Scientist: The target is an ATPase with chaperone activity from Orrella, possibly just one domain of it: MSDERQILIPQAFLRLYQHPVSGKPIAPRAWLEERHELCEDFSQLLAQQVQAKVLDLGITRDDALERVARGLDADPAPLSLSAQEISWVKSRVAEILYHG

The starting binder is a nanobody, numbered sequentially along its chain: EVQLVESGGGLVQPGGSLRLSCAASGFTLRFAKMAWFRQAPGKEREFVAESLAGRPANYGASVVGRFTMSRDDSKNTVYLQMNSLRAEDTAVYYCAAIVLGWDGRRQKYWGQGTLVTVSS

Computed backbone of the complex, before any changes:
């Protein structure tokens, strides 16, 4: 299916900011684009660091992802990301690690 | 590796101004909490200012209204503009960063400090 949307934001990310009853976006498109770019950039950076540590420490990717999930849940305040965005990042990091 | 290097300290008269810089390497400011602290001789380290990207800075009561913290993400550098300086502002000023490590846990780093002396 071809996606010709003006903003190339994954549906899973868009769902974070949809009204629960109507399904309509609850934020301006430009704001959503900025939030997605921030979360994606962080996920890419974090995935690179995790891949290096998996090799360095000799742990499995699943063990590394579990540690990442616990760390992000403990105190995400330095990132100014919402709990919904943190959940998305955890999923995105796993996706990057297993799909390249 | 993470490094923070402060600069811009020096001798200044009461009422004067200085701008401190903190150049960061080994991480991007975008994903870090940045802060300034100071320590006067014989005193405990005192909070001065802190900033997260995209949020207004918070200031210690002793400096609010006189000091301004800013960030330049393109240079990976934070600044502290100090105006209306007083003798009690004399201290070593430290840059600090809280960065998330590879496992999402907080890591705290300090610079070596830069001396500010406010004297006639």
């Amino acid at each position: 299916m071809s996606d010709e949307r003006q903003i190339l934001i994954p549906q899973a990310f868009l769902r974070l900011y949809q009204h629960p009853v109507s399904g309509k976006p609850i934020a301006p498109r430009a704001w959503l684009e900025e939030r997605h770019e921030l979360c994606e950039d962080f996920s890419q950076l974090l995935a690179q660091q995790v891949q290096a540590k998996v090799l360095d420490l000799g742990i499995t990717r699943d063990d590394a992802l579990e540690r990442v999930a616990r760390g992000l849940d403990a105190d995400p305040a330095p990132l100014s990301l919402s709990a919904q965005e943190i959940s998305w990042v955890k999923s995105r990091v796993a996706e990057i690690l297993y799909h390249g | 590796e993470v490094q923070l290097v402060e600069s811009g300290g020096g001798l200044v008269q009461p009422g004067g101004s200085l701008r401190l810089s903190c150049a960061a390497s080994g991480f991007t400011l975008r994903f870090a909490k940045m802060a300034w602290f100071r320590q006067a001789p014989g005193k405990e380290r005192e909070f001065v200012a802190e900033s997260l990207a995209g949020r207004p800075a918070n200031y210690g009561a002793s400096v609010v209204g006189r000091f301004t913290m800013s960030r330049d993400d393109s240079k990976n550098t934070v600044y502290l503009q100090m105006n209306s300086l007083r003798a009690e502002d004399t201290a070593v000023y430290y840059c600090a960063a809280i960065v998330l490590g590879w496992d999402g846990r907080r890591q705290k780093y300090w610079g070596q400090g830069t001396l500010v002396t406010v004297s006639s």

How does it sit?

Colleague: In CDR1, Phe31 nestles among target Leu38, Asp41, Phe42, Leu45 and Leu79, while Arg30 forms a salt bridge with Asp41. Leu52 in CDR2 meets target Pro78. In CDR3, Leu100 covers target Phe42 and Leu79, Trp102 lies against Gln49, Val50, Lys53, Ala64 and Arg67, Asp103 touches Arg67, and Arg106 pairs with Asp75. All structures and binding effects here are computed, not measured.

Scientist: Is the version with Trp102Gln and Arg106Lys a better binder than the start?

Colleague: No, it's predicted to be far poorer. No reliable pose emerges, so the new contacts are unknown. Glutamine probably cannot replace tryptophan's broad ring against the target helices, though the change to Asp75's partner could also matter.

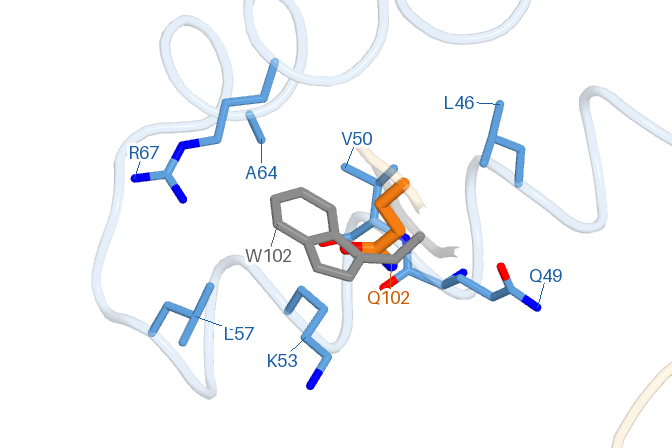
Trp102Gln overlaid on the earlier pose near target Val50, Lys53 and Arg67, with the old side chain gray, the new one orange and target residues blue. Here and below, any dashes link polar atoms that lie close in one sampled model; the discussion ignores those that don't recur across predictions.

Scientist: In which direction do Asp103Val and Gly104Tyr push binding?

Colleague: Sharply downward in the prediction, with no trustworthy placement. Valine removes a negative charge beside target Arg67, and tyrosine may be too bulky where glycine only grazes target Gly71 and Leu72.

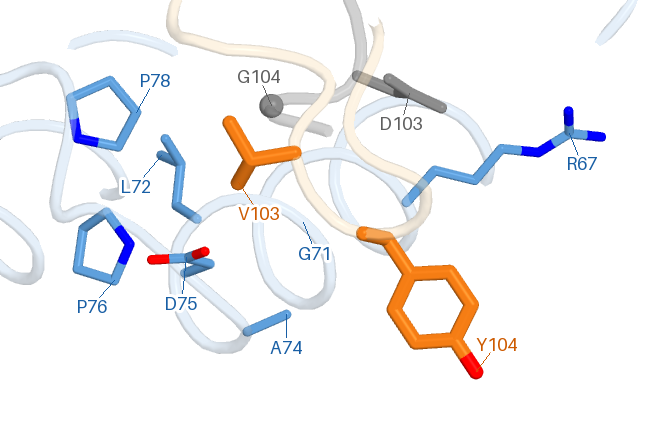
Asp103Val and Gly104Tyr overlaid on the earlier pose near target Arg67, Gly71 and Leu72.

Scientist: How do Leu52Asp, Leu100Glu, Gly101His and Trp102Arg change affinity?

Colleague: They're expected to lower it greatly, and the pose is unresolved. Three hydrophobic contact residues become charged, which plausibly suits target Pro78, Phe42 and Val50 badly. Histidine also adds bulk near target Leu46.

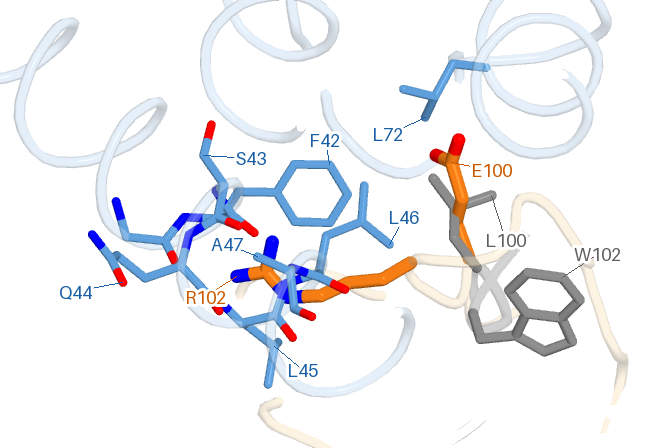
Trp102Arg and Leu100Glu overlaid on the earlier pose near target Phe42, Leu45 and Leu46.

Scientist: Do Gly101Asp and Gly104Ala make a better binder?

Colleague: Yes, a better one by prediction, and it becomes the current lead. Ala104 rests on target Gly71 and Leu72, which glycine only skims, while Asp101 just brushes Gln49. Binder Asp103 gains a salt bridge to target Arg67 and contact with Val68, though Trp102 loses Gln49. The methyl may fill a small gap, and replacing glycines may steady the loop.

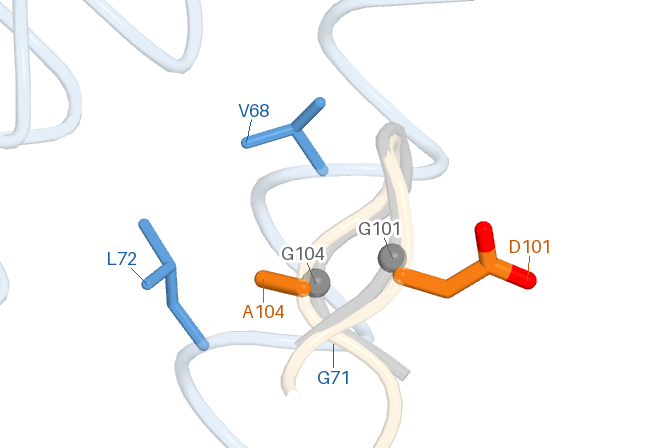
Gly104Ala and Gly101Asp, with target Val68, Gly71 and Leu72.

Scientist: Which way do Ala32Ile and Ala104Ile move binding from that lead?

Colleague: Steeply downward, the model suggests, without settling on a pose. Branched isoleucine may crowd target Gly71 and Leu72, where alanine fits, or the other isoleucine may crowd the CDR1 spot near target Pro78.

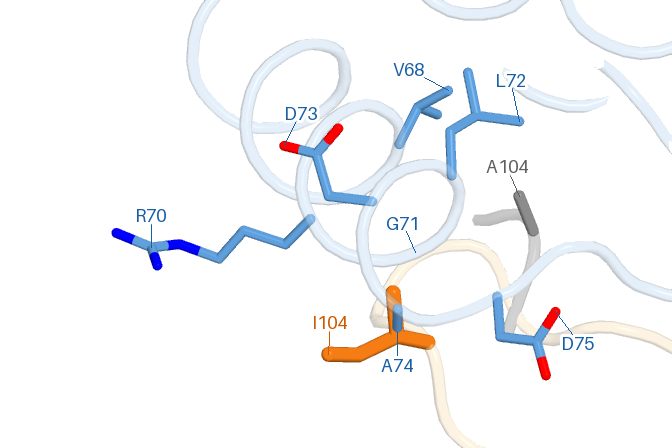
Ala104Ile overlaid on the earlier pose near target Val68, Gly71 and Leu72.

Scientist: What do Ala32Phe, Ile98Trp, Trp102Tyr and Arg105Gln do to affinity?

Colleague: They probably lower it a great deal, with no dependable pose predicted. Two large rings replace residues that skim target Pro78, tyrosine offers Val50 and Lys53 less surface than tryptophan, and a charge near Gly71 disappears. Their effects can't be separated.

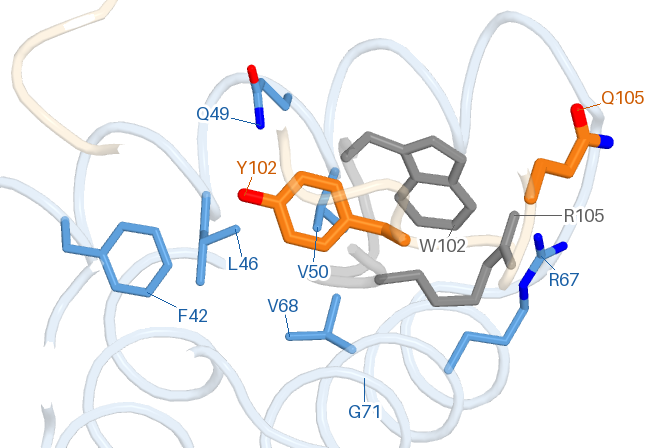
Trp102Tyr and Arg105Gln overlaid on the earlier pose near target Val50, Arg67 and Gly71.

Scientist: Does the version with Arg30Met, Leu52Trp, Leu100Ser and Arg105Lys beat the current lead?

Colleague: No, its predicted binding is much poorer. Met30 gives up the salt bridge to target Asp41, and Ser100 only grazes Phe42, which leucine covers. Lys105 stays peripheral. Trp52 reaches target Leu38, Leu79 and Leu81, but binder Phe31 loses Leu38 and Leu79, so the new ring may be competing for the same patch.

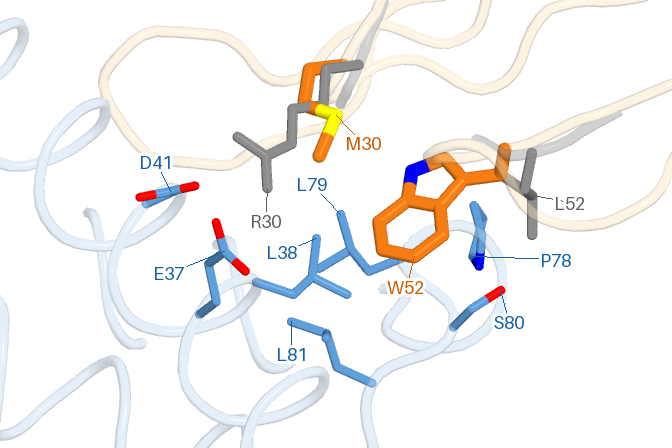
Leu52Trp and Arg30Met, with target Leu38, Asp41, Leu79 and Leu81.

Scientist: In which direction do Ile98Val and Ala104Gly push binding?

Colleague: Far downward, as modelled. Gly104 falls back to skimming target Gly71 and Leu72, and binder Asp103 loses its Arg67 salt bridge and Val68 contact. Since Asp101 is still present, this suggests the alanine supports those contacts. Val98, which loses a faint touch on target Pro78, may share responsibility.

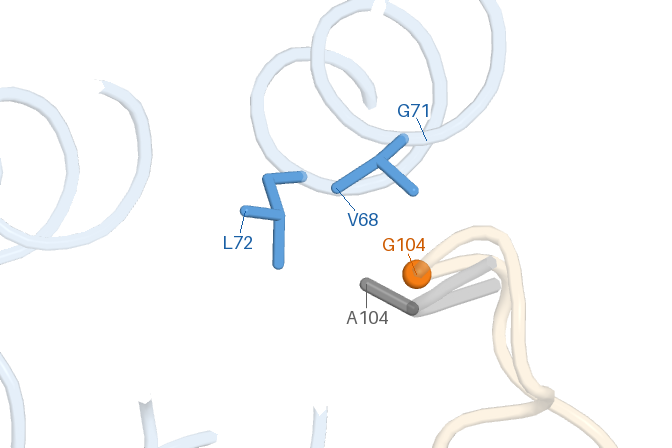
Ala104Gly, with target Val68, Gly71 and Leu72.

Scientist: How do Leu29Phe, Ala32Ser, Ala53Val and Asp103Glu change affinity?

Colleague: They're predicted to raise it, so all four join the current lead. Val53 in CDR2 reaches target Leu38, which alanine doesn't. Glu103 still touches target Arg67, but without the salt bridge or Val68 contact, and Phe29 and Ser32 make no lasting contact. Binder Thr28 gains target Leu45, Leu52 moves from Pro78 to Leu79, Trp102 regains Gln49, and Arg106 leaves Asp75. Wider hydrophobic coverage may outweigh the lost charge pairs.

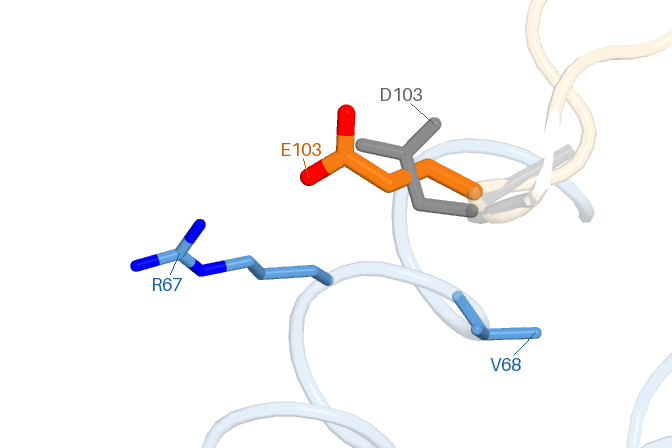
Asp103Glu, with target Arg67 and Val68.

Scientist: Is the Leu52Lys and Val99Ala version better than this lead?

Colleague: No, it's predicted to bind far less well. Lys52 gives up target Leu79 and merely brushes Ser80, and binder Val53 loses Leu38. Arg106 recovers its salt bridge to target Asp75, apparently without compensating. Position 99 has no steady target contact either way, so any effect there is probably indirect.

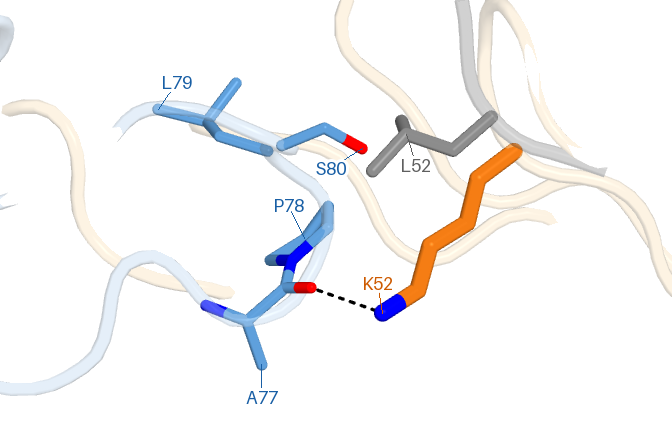
Leu52Lys, with target Pro78, Leu79 and Ser80.

Scientist: Where do Arg55Tyr, Leu100Lys, Arg105Lys and Arg106Tyr take binding?

Colleague: A long way down, according to the prediction. Lys100 hydrogen-bonds to the backbone of target Asp75, but loses Leu79 and puts a charge beside Phe42, probably a costly trade. Tyr106 swaps target Pro76 for neighbouring loop residues, while Tyr55 and Lys105 change little. Binder Val53 also loses target Leu38, and Trp102 exchanges Gln49 and Val68 for Leu57.

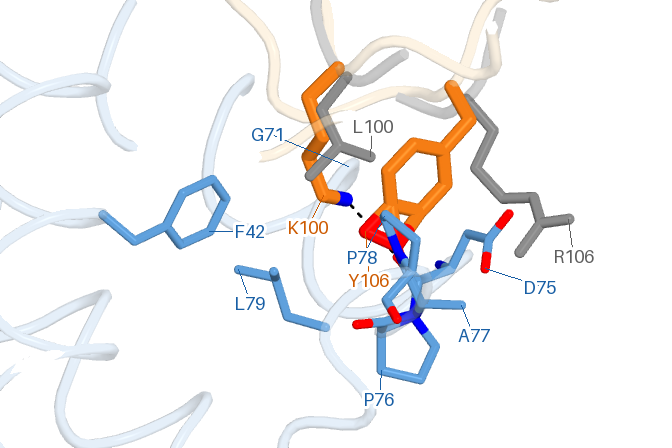
Leu100Lys and Arg106Tyr, with target Phe42, Asp75, Pro78 and Leu79.

Scientist: How do Leu52Lys and Ala57Pro affect affinity?

Colleague: They're expected to lower it. Lys52 lies on target Pro78 instead of Leu79, and position 57 stays off the interface. Binder Trp102 loses target Val68 and Arg106 loses Pro76, hinting that CDR2 changes can disturb CDR3.

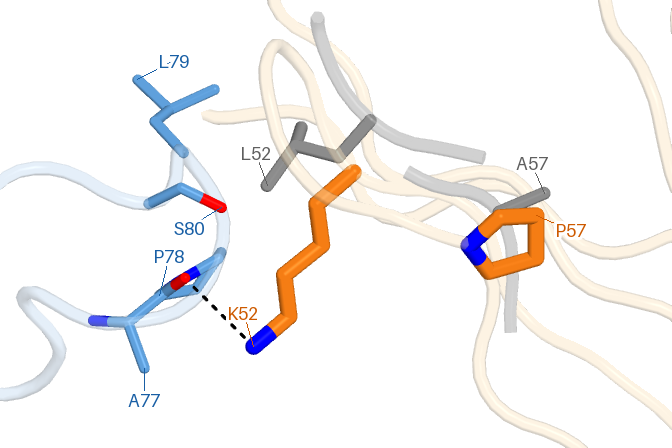
Leu52Lys and Ala57Pro, with target Pro78, Leu79 and Ser80.

Scientist: Does Leu52Lys with Arg55Ala give a better binder?

Colleague: No, a poorer one is predicted. Lys52 only skims the target loop, and Ala55 loses most of arginine's contact with Ser80. Binder Val53 picks up target Leu79 and a backbone hydrogen bond to Ser80, and Arg106 pairs with Asp75, but these seem insufficient replacements.

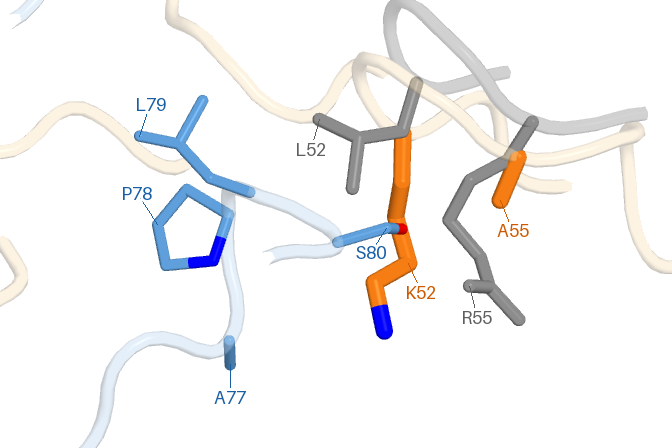
Leu52Lys and Arg55Ala, with target Ala77, Pro78, Leu79 and Ser80.

Scientist: In which direction do Leu52Lys and Ile98Val push binding?

Colleague: Downward in the model. Lys52 again leaves target Leu79. Binder Val98 and Lys33 now meet target Pro78, and Val53 meets Leu79, but Trp102 loses Gln49 and Arg106 loses Pro76. The contacts alone don't clearly explain the net loss.

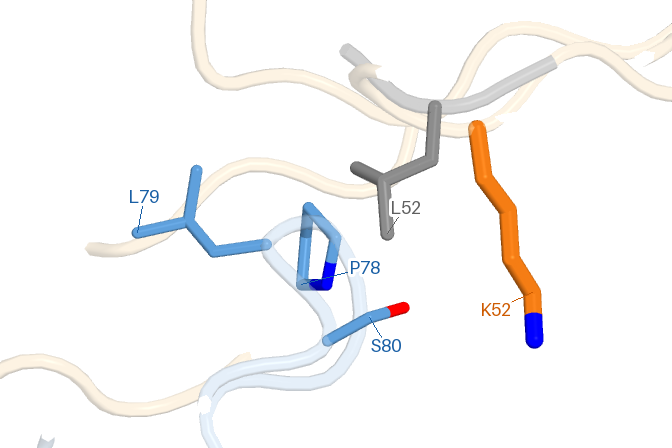
Leu52Lys, with target Pro78, Leu79 and Ser80.

Scientist: How do Leu52Lys, Ala57Ile, Arg106Pro and Lys108Asp change affinity?

Colleague: They probably lower it, going by the prediction. Lys52 only grazes target Pro78, although binder Lys33 and Val53 move onto it. Pro106 loses target Pro76, and positions 57 and 108 stay clear. Lys52 is never tested alone, but it misses Leu79 in each of these rounds, suggesting that leucine suits this hydrophobic spot better.

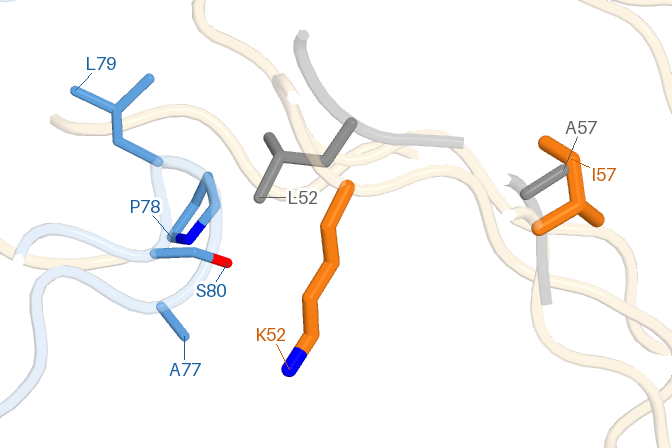
Leu52Lys and Ala57Ile, with target Ala77, Pro78, Leu79 and Ser80.

Scientist: Is the version with Arg55Ala, Asp101Glu, Glu103Met and Ala104Pro better than the current lead?

Colleague: No, it's predicted to be much weaker. The pose shifts, with Met103 leaving target Arg67 for Val68 and Leu72, and Pro104 losing alanine's snug fit. Ala55 and Glu101 make only faint contacts, and binder Thr28 and Leu100 lose target Leu45 and Leu79 respectively. Proline's rigid backbone and the lost acid may both unsettle CDR3.

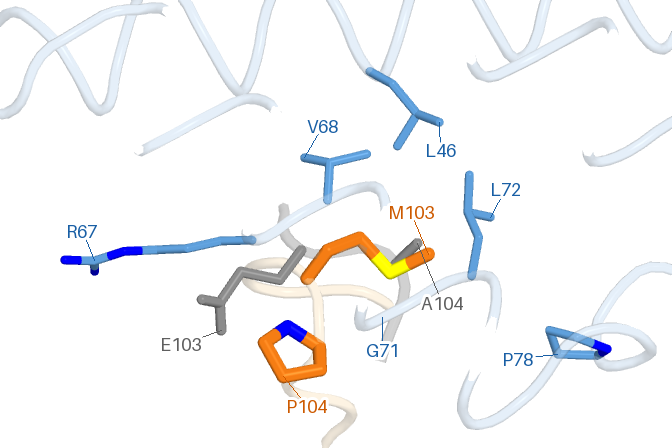
Glu103Met and Ala104Pro, with target Arg67, Val68, Gly71 and Leu72.

Scientist: Which way do Arg30Tyr, Phe31Ile, Ala104Leu and Arg106Ser push binding?

Colleague: Strongly downward, by computation. Tyr30 trades the salt bridge with target Asp41 for contact with Leu45, Ile31 loses all of phenylalanine's contacts, and Ser106 lets go of Pro76. Leu104 reaches further, to target Phe42 and Leu46, but the pose shifts, and binder Leu52, Leu100 and Trp102 each lose a hydrophobic partner. Bulk at 104 may displace the loop while CDR1 loses its anchor.

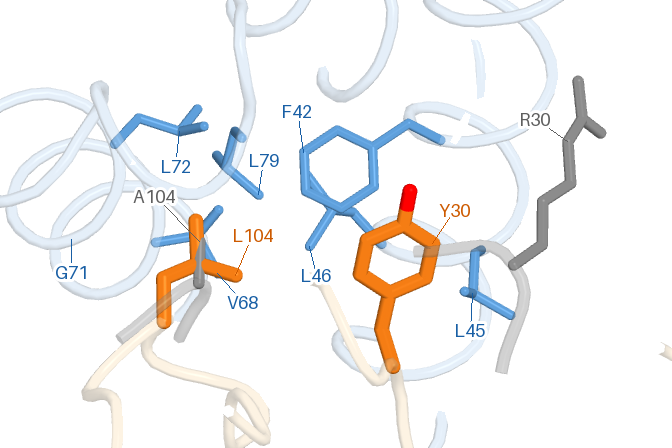
Ala104Leu and Arg30Tyr, with target Phe42, Leu45, Leu46, Gly71 and Leu72.

Scientist: Which design comes out best overall?

Colleague: The one carrying Leu29Phe, Ala32Ser, Ala53Val, Gly101Asp, Asp103Glu and Gly104Ala. It's predicted to bind far better than the start, with moderate confidence in the interface. Its sequence is: EVQLVESGGGLVQPGGSLRLSCAASGFTFRFSKMAWFRQAPGKEREFVAESLVGRPANYGASVVGRFTMSRDDSKNTVYLQMNSLRAEDTAVYYCAAIVLDWEARRQKYWGQGTLVTVSS

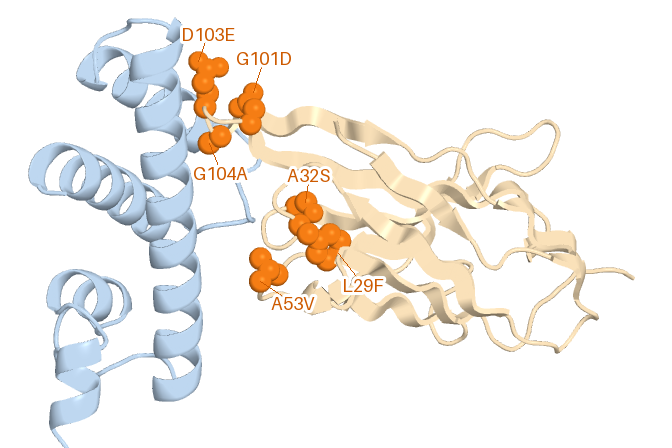
The whole final complex, with the target pale blue, the binder pale orange and side chains that differ from the start as orange spheres.

Scientist: So what does this target want from a binder?

Colleague: The predictions favor hydrophobic cover over target Leu38, Phe42, Leu45 and Leu79, supplied by the binder's aromatic Phe31 and aliphatic Leu52, Val53 and Leu100. They favor tryptophan at binder position 102, spanning target Val50, Lys53, Ala64 and Val68, and a small alanine at 104 against Gly71 and Leu72. At the edges, they keep binder Arg30 paired with target Asp41 and an acid at 103 beside Arg67, while the salt bridge to Asp75 appears dispensable.

They disfavor charged or small polar residues at 52 and 100, replacing Phe31 or Trp102, and glycine, proline or bulk at 104. Every round combines mutations, so each preference is an inference from groups of changes.